Student: The target is a KTSC domain-containing protein from Proteus: MDKIYIASSKIISVAYDYQTKMLEIDCKHGEQYRYKEVPFSIYQGLMASNSKKKFFHAMIEHKYPYN

The starting binder is an antibody Fv: VH: QVQLVQSGAEVKKPGSSVKVSCKASGYNFNDYITSWVRQAPGQGLEYLGYIIPLADHTNYNEKFKGRVTITADKSTSTAYMELSSLRSEDTAVYYCARGLGLLKTKDKRYVWGQGTMVTVSS VL: DVVMTQSPLSLPVTLGQPASISCRSSQSVTTNDGNAFLNWFQQRPGQSPRRLIYKGSNRDSGVPDRFSGSGSGTDFTLKISRVEAEDVGVYYCMQYFHLPYTFGQGTKLEIK

This is the structural model for those sequences.
């Protein structure tokens, strides 16, 4: 899973595994969240959004199971 | 019962703008991609852009750079596509559609609107 | 932009015979685990497009099993095992792995 680094106040990097549909988000201070069952179009929308923080809060944060 | 119902045909002059509406029913509009596609007479399909209303997220085909604006009214479950600085080449049927991209693992239903003919002539 | 190229552009077919439409993309639209981000649409005369196949090979609900999709990477095929009169129309492939989404030019299927 290749990490893509983000210029954001909260999110450092995003990685997506197409096989498992796992979305990995690394936050500041070493926090990491692994969201399961994330459709590709959600990942595609996140990476294409002008505000990744806003997209994350609306479409991801409380919508998918995570570890 | 999933439906997309578009506004009626329009005749426009070059240089003006058109705003086409697309009212959704039978599903949670705010959580889905609504895409816009056009088809000039006798021609193929051309992607314009999409909106995800809940995220206030749009994506545009750069070919239309600055001329297309896609918005949504979440309370009325209605998407809008506005095309400005109209030219005769913009004469086409404009469609809204759900299901071009998949946002949910169980996204089994798709629908296209009936289409809106926009004619640009002097 | 990813260019989608269909072949043939015109496809006359005898009733009851098979038909095959090719779609090639200028970049891969398949993940390395085999997930293809390619749709096939049918547009009958005077109608809105109808999705037939999603993710390269999955038939949409209500699509007859005589339609099948296959392929990966940059090369995809739509097959109709036995063409019926209702199959007349234009068929489009579309990729949605890369933004913007792009369509092939269309293949017009006619009964000869």
């Amino acid at each position: 899973m290749d990490k893509i680094y983000i210029a954001s106040s909260k999110i450092i990097s995003v990685a997506y595994d197409y096989q498992t549909k796992m979305l990995e988000i690394d936050c500041k201070h070493g926090e990491q969240y692994r969201y399961k069952e994330v459709p590709f179009s959600i990942y595609q929308g996140l990476m294409a959004s002008n505000s990744k923080k806003k997209f994350f809060h609306a479409m991801i944060e409380h919508k998918y199971p995570y570890n | 019962q999933v439906q997309l119902v578009q506004s009626g045909a329009e005749v426009k002059k070059p240089g003006s703008s058109v705003k086409v509406s697309c009212k959704a029913s039978g599903y949670n509009f705010n959580d889905y991609i609504t895409s816009w596609v056009r088809q000039a007479p006798g021609q193929g399909l051309e992607y314009l852009g999409y909106i995800i209303p809940l995220a206030d997220h749009t994506n545009y085909n750069e070919k239309f750079k600055g001329r297309v604006t896609i918005t949504a009214d979440k309370s009325t479950s209605t998407a809008y596509m506005e095309l400005s600085s109209l030219r005769s080449e913009d004469t086409a049927v404009y469609y809204c559609a759900r299901g071009l991209g998949l946002l949910k693992t169980k996204d089994k239903r798709y629908v296209w609107g009936q289409g809106t003919m926009v004619t640009v002539s002097s | 932009d990813v260019v989608m190229t269909q072949s043939p552009l015109s496809l006359p077919v005898t009733l009851g015979q098979p038909a095959s439409i090719s779609c090639r993309s200028s970049q891969s639209v398949t993940t390395n685990d085999g997930n293809a981000f390619l749709n096939w649409f049918q547009q009958r005369p005077g109608q809105s497009p109808r999705r037939l196949i999603y993710k390269g090979s999955n038939r949409d609900s209500g699509v007859p099993d005589r339609f099948s999709g296959s392929g990966s990477g940059t090369d995809f095929t739509l097959k109709i095992s036995r063409v019926e009169a209702e199959d007349v129309g234009v068929y489009y492939c579309m990729q949605y792995f890369h933004l913007p989404y792009t369509f092939g030019q269309g293949t017009k299927l006619e009964i000869k």

How does it sit on the target?

Tutor: Every structure and effect on binding here comes from computation, not experiment. Numbering is sequential along each chain. Heavy-chain CDR-H2 covers a helical patch around target Phe55 and Met59, and its Asp56 forms a salt bridge with target Lys54. Light-chain CDR-L1 and CDR-L3 meet the target's loop residues Tyr18 and Gln19 and its helix residues Phe40 and Gln44.

Student: The first step is light-chain L99D. Tighter or looser binding?

Tutor: Looser, by prediction, so the start stands. Leu99 in CDR-L3 rests against target Gln44. The aspartate variant cannot be placed reliably, so I can only infer that a short, charged side chain replaces that contact poorly.

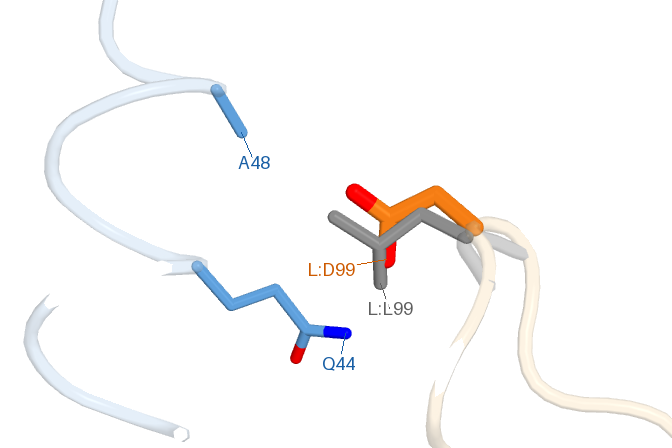
Light-chain L99D is overlaid on the earlier pose near target Gln44 and Ala48, with the old side chain gray, the new one orange and target residues blue. These views use one predicted model apiece and draw its polar contacts as dashes; a bond that most other predictions lack is treated as absent in the text.

Student: Is light-chain N35I a poorer binder than the start?

Tutor: No, it is predicted to bind better, and becomes the best design so far. Asn35 in CDR-L1 only grazes target Tyr18, while isoleucine lies against both Tyr18 and Gln19. Its nonpolar surface probably suits the tyrosine ring better than an amide does.

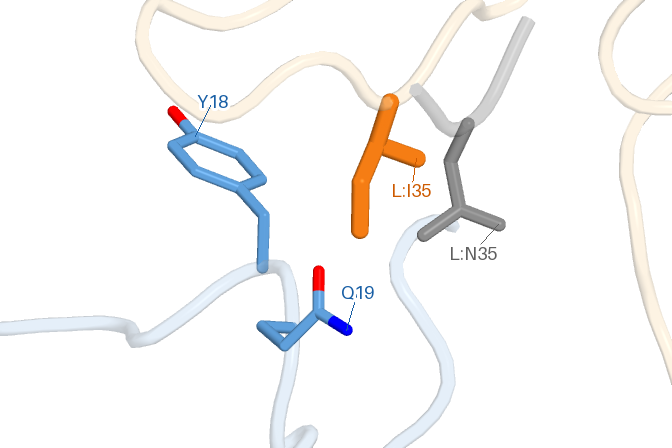
Light-chain N35I is shown with target Tyr18 and Gln19.

Student: Suppose I claim that adding heavy-chain I33R improves binding. Do you agree?

Tutor: I disagree; modelled binding is far worse. Ile33 in CDR-H1 just brushes target Ser41, and arginine leaves the binding arrangement uncertain. That faint contact explains little, though a long, charged side chain may not fit. Isoleucine stays.

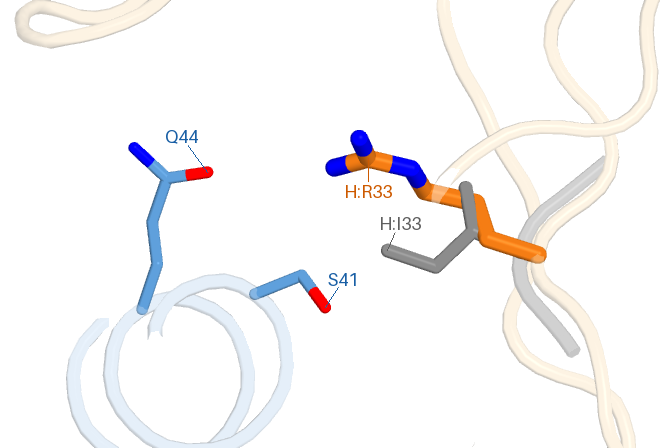
Heavy-chain I33R is overlaid on the earlier pose near target Ser41 and Gln44.

Student: Is light-chain F37H worth synthesizing for tighter binding?

Tutor: No, it is expected to bind far worse than the best design so far. Phe37 in CDR-L1 nestles against target Tyr18 and Phe40. With histidine, no dependable pose emerges; its smaller, more polar ring may serve this aromatic patch poorly.

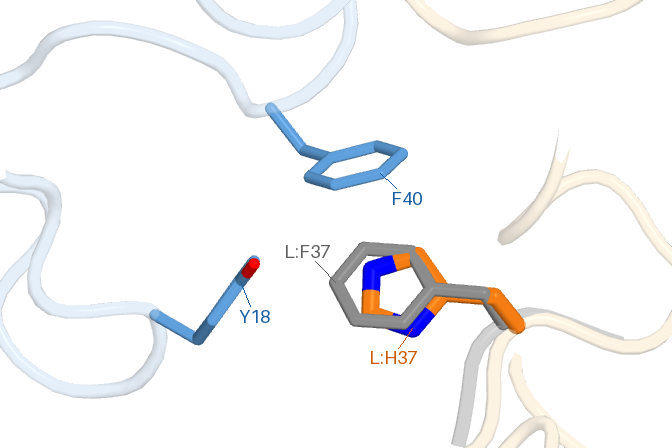
Light-chain F37H is shown with target Tyr18 and Phe40.

Student: Tighter or looser after light-chain T31Y?

Tutor: Much looser, as computed, so threonine stays. Thr31 in CDR-L1 sits against target Tyr18, whereas the variant has no trustworthy placement. A bulky ring may simply need more room than this spot offers.

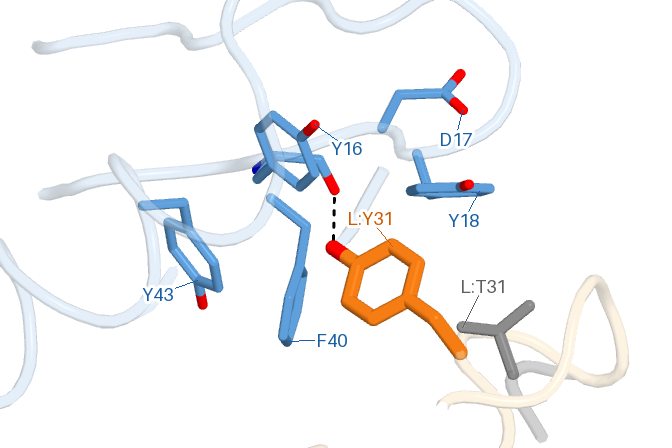
Light-chain T31Y is shown with target Tyr16, Asp17, Tyr18, Phe40 and Tyr43.

Student: Does light-chain Y101R make a poorer binder than the best design so far?

Tutor: No, a better one by prediction, and the swap joins N35I. Tyr101 in CDR-L3 touches and hydrogen-bonds to target Gln44, which arginine hardly reaches. The salt bridge from heavy-chain Asp56 to target Lys54 also disappears. These contacts do not explain the gain.

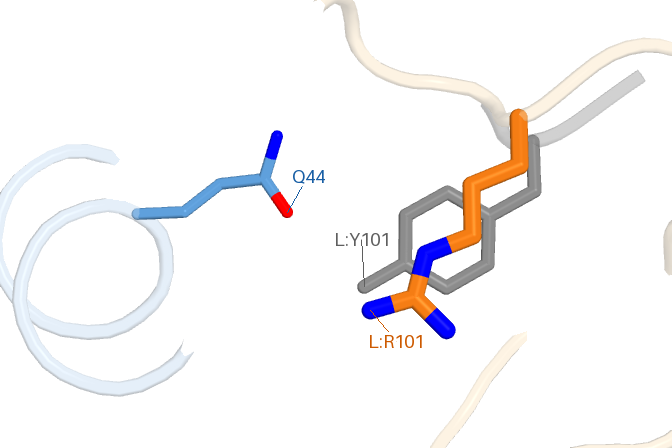
Light-chain Y101R is shown with target Gln44.

Student: With that arginine in place, I claim light-chain L99D binds better. Agree or disagree?

Tutor: Disagree; here it is predicted to bind far worse. Leucine still leans on target Gln44, and aspartate again leaves the pose unresolved. Losing in both backgrounds suggests that aspartate itself is a poor match for this position.

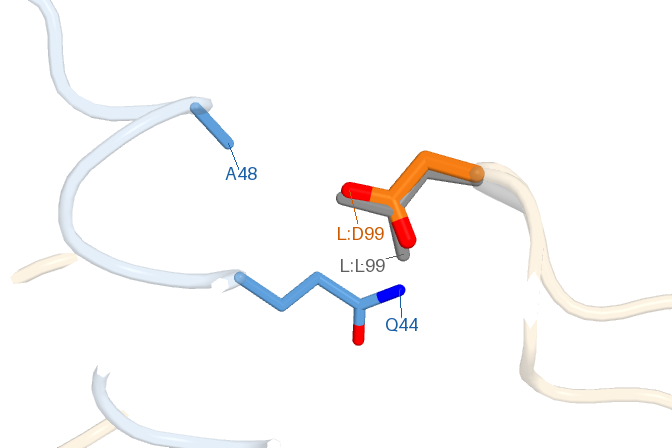
Light-chain L99D is overlaid on the earlier pose beside target Gln44 and Ala48.

Student: Would light-chain H98N be worth making?

Tutor: No, its modelled binding is worse, so histidine stays. Both side chains at this CDR-L3 position only skim target Gln44, which leaves the loss unexplained.

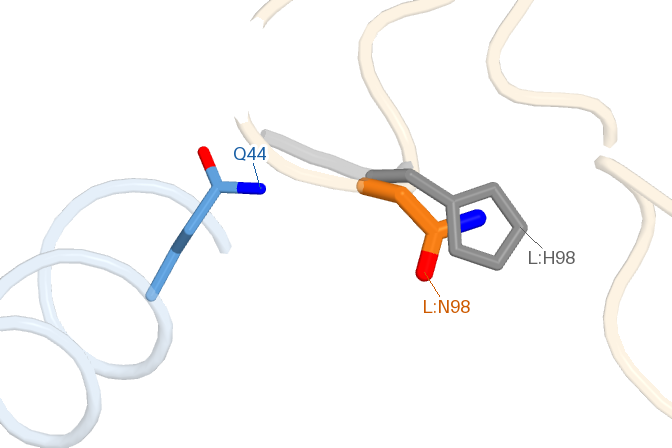
Light-chain H98N is shown with target Gln44.

Student: Does heavy-chain L100E tighten or loosen binding?

Tutor: It tightens predicted binding and is carried forward with both light-chain swaps. Leu100 in CDR-H3 scarcely meets target Ser41, but glutamate hydrogen-bonds to it. Heavy-chain Leu103 also gains contact with target Tyr64. Giving the serine hydroxyl a polar partner plausibly helps.

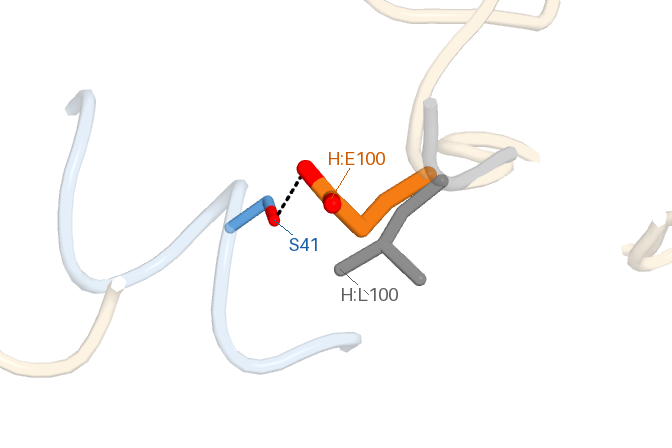
Heavy-chain L100E is shown with target Ser41.

Student: Is heavy-chain H57F a poorer binder than that design?

Tutor: No, it is computed to be about equivalent, and histidine is kept. Either ring in CDR-H2 lies across target Gly45, Ala48, Ser49 and Phe55. Covering that surface seems to matter more than the ring's polarity.

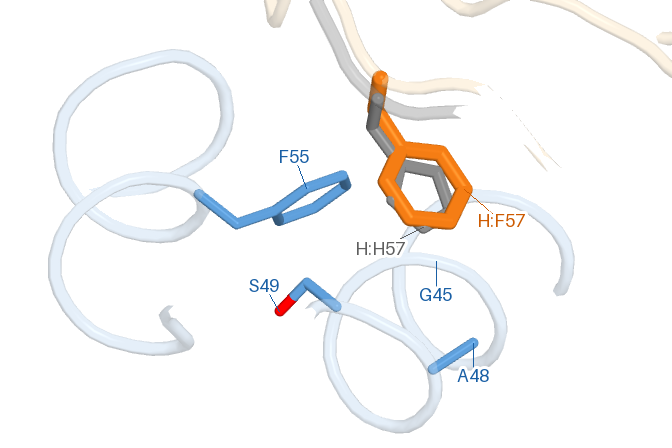
Heavy-chain H57F is shown with target Gly45, Ala48, Ser49 and Phe55.

Student: My claim for this step is that light-chain F37D beats the best design so far. Agreed?

Tutor: No; it is predicted to bind far worse. Phenylalanine contacts target Tyr18 and Phe40, while the aspartate variant finds no convincing pose. Together with the histidine result, this suggests the patch wants a large, nonpolar partner.

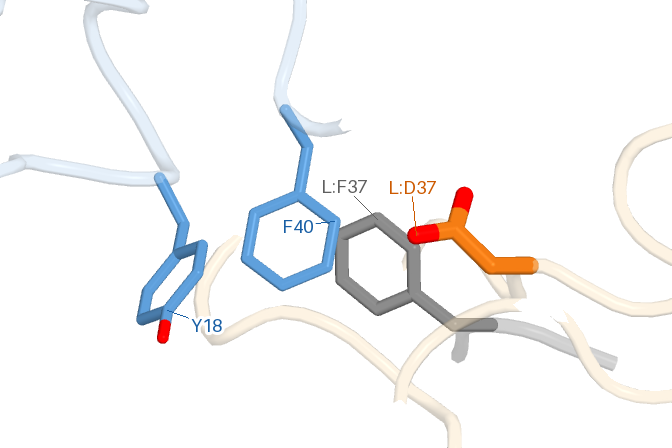
Light-chain F37D is shown with target Tyr18 and Phe40.

Student: If I want tighter binding, should I synthesize light-chain T31S?

Tutor: Probably not; modelled binding looks unchanged, so threonine remains. Serine keeps the contact with target Tyr18, suggesting that threonine's methyl group is dispensable. Light-chain Asp33 gains contact with target Tyr18 and hydrogen bonds to the backbone of Tyr18 and Gln19, without a clear net benefit.

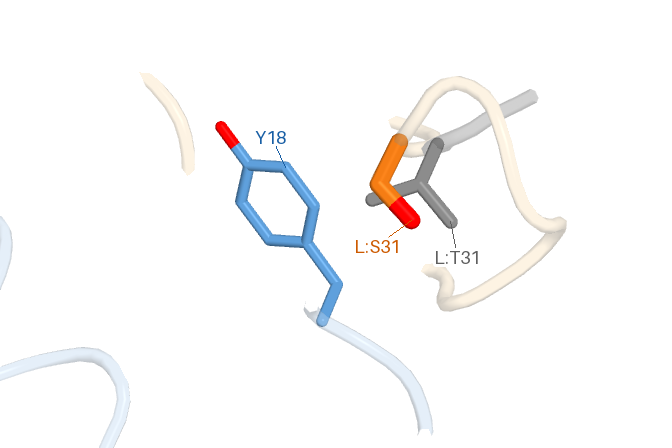
Light-chain T31S is shown with target Tyr18.

Student: Tighter or looser with light-chain L99I?

Tutor: Far looser, in the prediction. Isoleucine touches target Gln44 as leucine does, but the hydrogen bond from heavy-chain Glu100 to target Ser41 is lost. Branching nearer the backbone may shift the interface. Since aspartate also loses here, leucine's particular shape seems to count, and it stays.

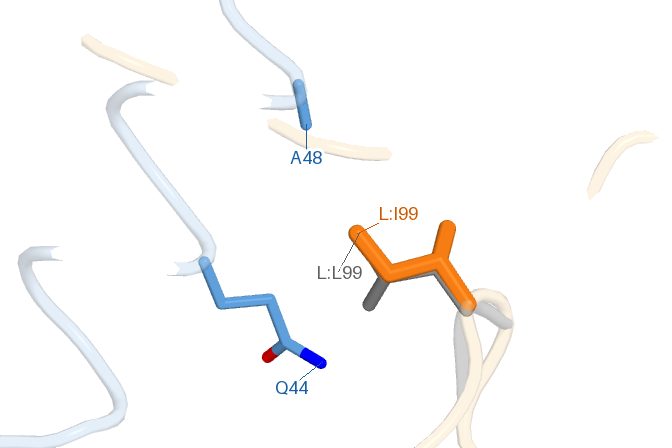
Light-chain L99I is shown with target Gln44 and Ala48.

Student: Is heavy-chain H57T a poorer binder than the best design so far?

Tutor: Yes, it is expected to be far poorer. Threonine keeps histidine's contacts with target Ser49 and Phe55 but loses Gly45 and Ala48. Heavy-chain Lys104 picks up target Glu37, while heavy-chain Glu100 loses its hydrogen bond to target Ser41. Given that phenylalanine is tolerated, a ring's reach probably matters.

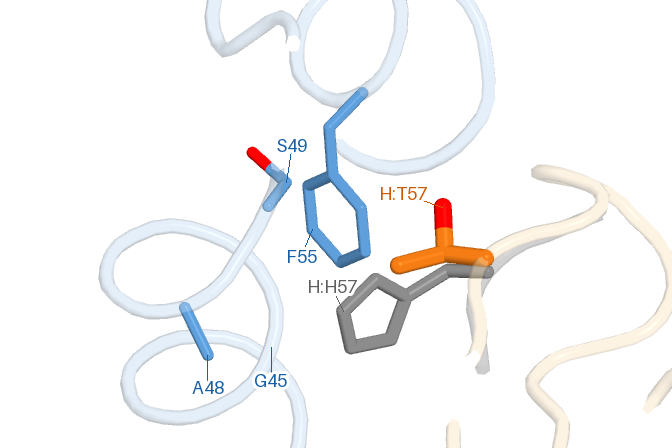
Heavy-chain H57T is shown with target Gly45, Ala48, Ser49 and Phe55.

Student: Say I claim heavy-chain I52W binds better. Would you agree?

Tutor: I would not; computed binding is worse, so isoleucine stays. Ile52 in CDR-H2 meets target Phe55 and Met59, and tryptophan adds Ser41 and Ile42. But heavy-chain Glu100 trades its hydrogen bond to target Ser41 for simple contact, and heavy-chain Leu102 and Leu103 lose target Met59 and Lys63, respectively. The large ring may crowd CDR-H3.

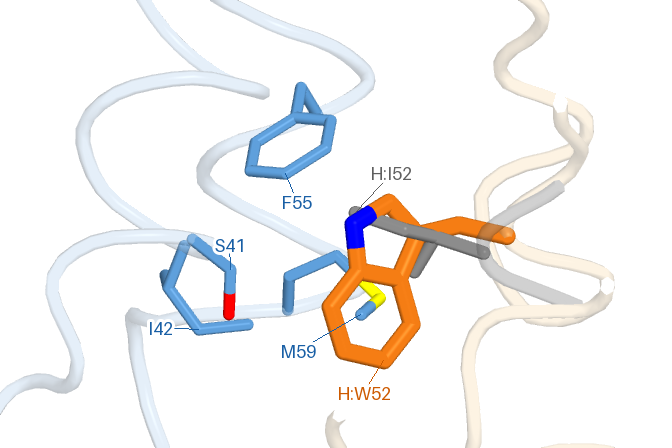
Heavy-chain I52W is shown with target Ser41, Ile42, Phe55 and Met59.

Student: Is light-chain T31G worth making for a tighter binder?

Tutor: No, it is predicted to bind worse. Glycine retains little of threonine's contact with target Tyr18, and light-chain Ile35 loses its hold on that residue too. With serine tolerated and tyrosine disfavored, a small side chain seems the best fit.

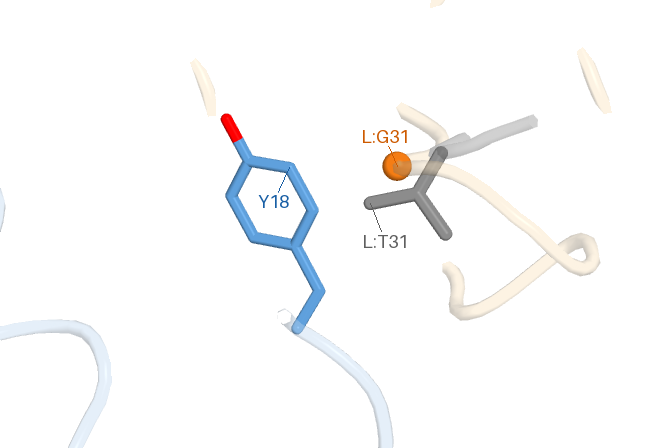
Light-chain T31G is shown with target Tyr18.

Student: Which design is best overall?

Tutor: The one carrying light-chain N35I and Y101R with heavy-chain L100E. It is predicted to bind far better than the start, with a confidently modelled interface. Its sequence is: VH: QVQLVQSGAEVKKPGSSVKVSCKASGYNFNDYITSWVRQAPGQGLEYLGYIIPLADHTNYNEKFKGRVTITADKSTSTAYMELSSLRSEDTAVYYCARGEGLLKTKDKRYVWGQGTMVTVSS VL: DVVMTQSPLSLPVTLGQPASISCRSSQSVTTNDGIAFLNWFQQRPGQSPRRLIYKGSNRDSGVPDRFSGSGSGTDFTLKISRVEAEDVGVYYCMQYFHLPRTFGQGTKLEIK

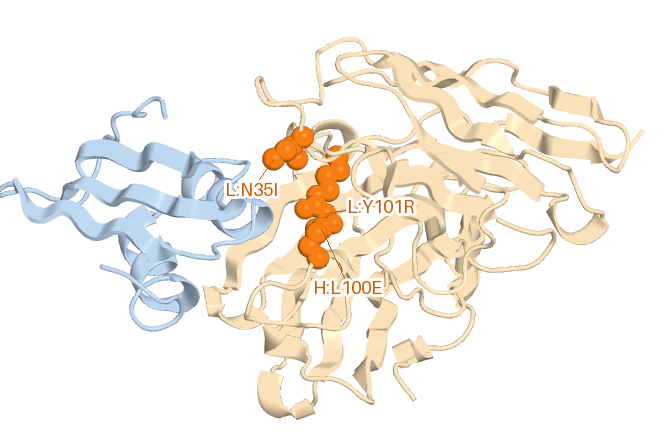
The whole final complex shows the target in pale blue and the binder in pale orange, with side chains that differ from the start as orange spheres.

Student: So what does this target want from a binder?

Tutor: Around target Tyr18, Gln19 and Phe40, the predictions favor nonpolar light-chain Ile35 and Phe37, with a small threonine or serine at 31. Light-chain Phe97 shares that aromatic patch. Target Gln44 is held by light-chain Leu99 and the backbone of light-chain Tyr96 and Phe97. Light-chain His98 and Arg101 are preferred for reasons the contacts leave open.

On the heavy chain, they favor Ile52 against target Phe55 and Met59, a histidine or phenylalanine ring at 57, and Glu100 as a hydrogen-bond partner for target Ser41. Heavy-chain Leu102 and Leu103 extend the interface to target Ile42, Lys63 and Tyr64.

They disfavor large rings at light-chain 31 and heavy-chain 52, trimming light-chain 31 to glycine or heavy-chain 57 to threonine, polar replacements at light-chain 37, and arginine at heavy-chain 33. At light-chain 99, they argue against both aspartate and the seemingly conservative isoleucine.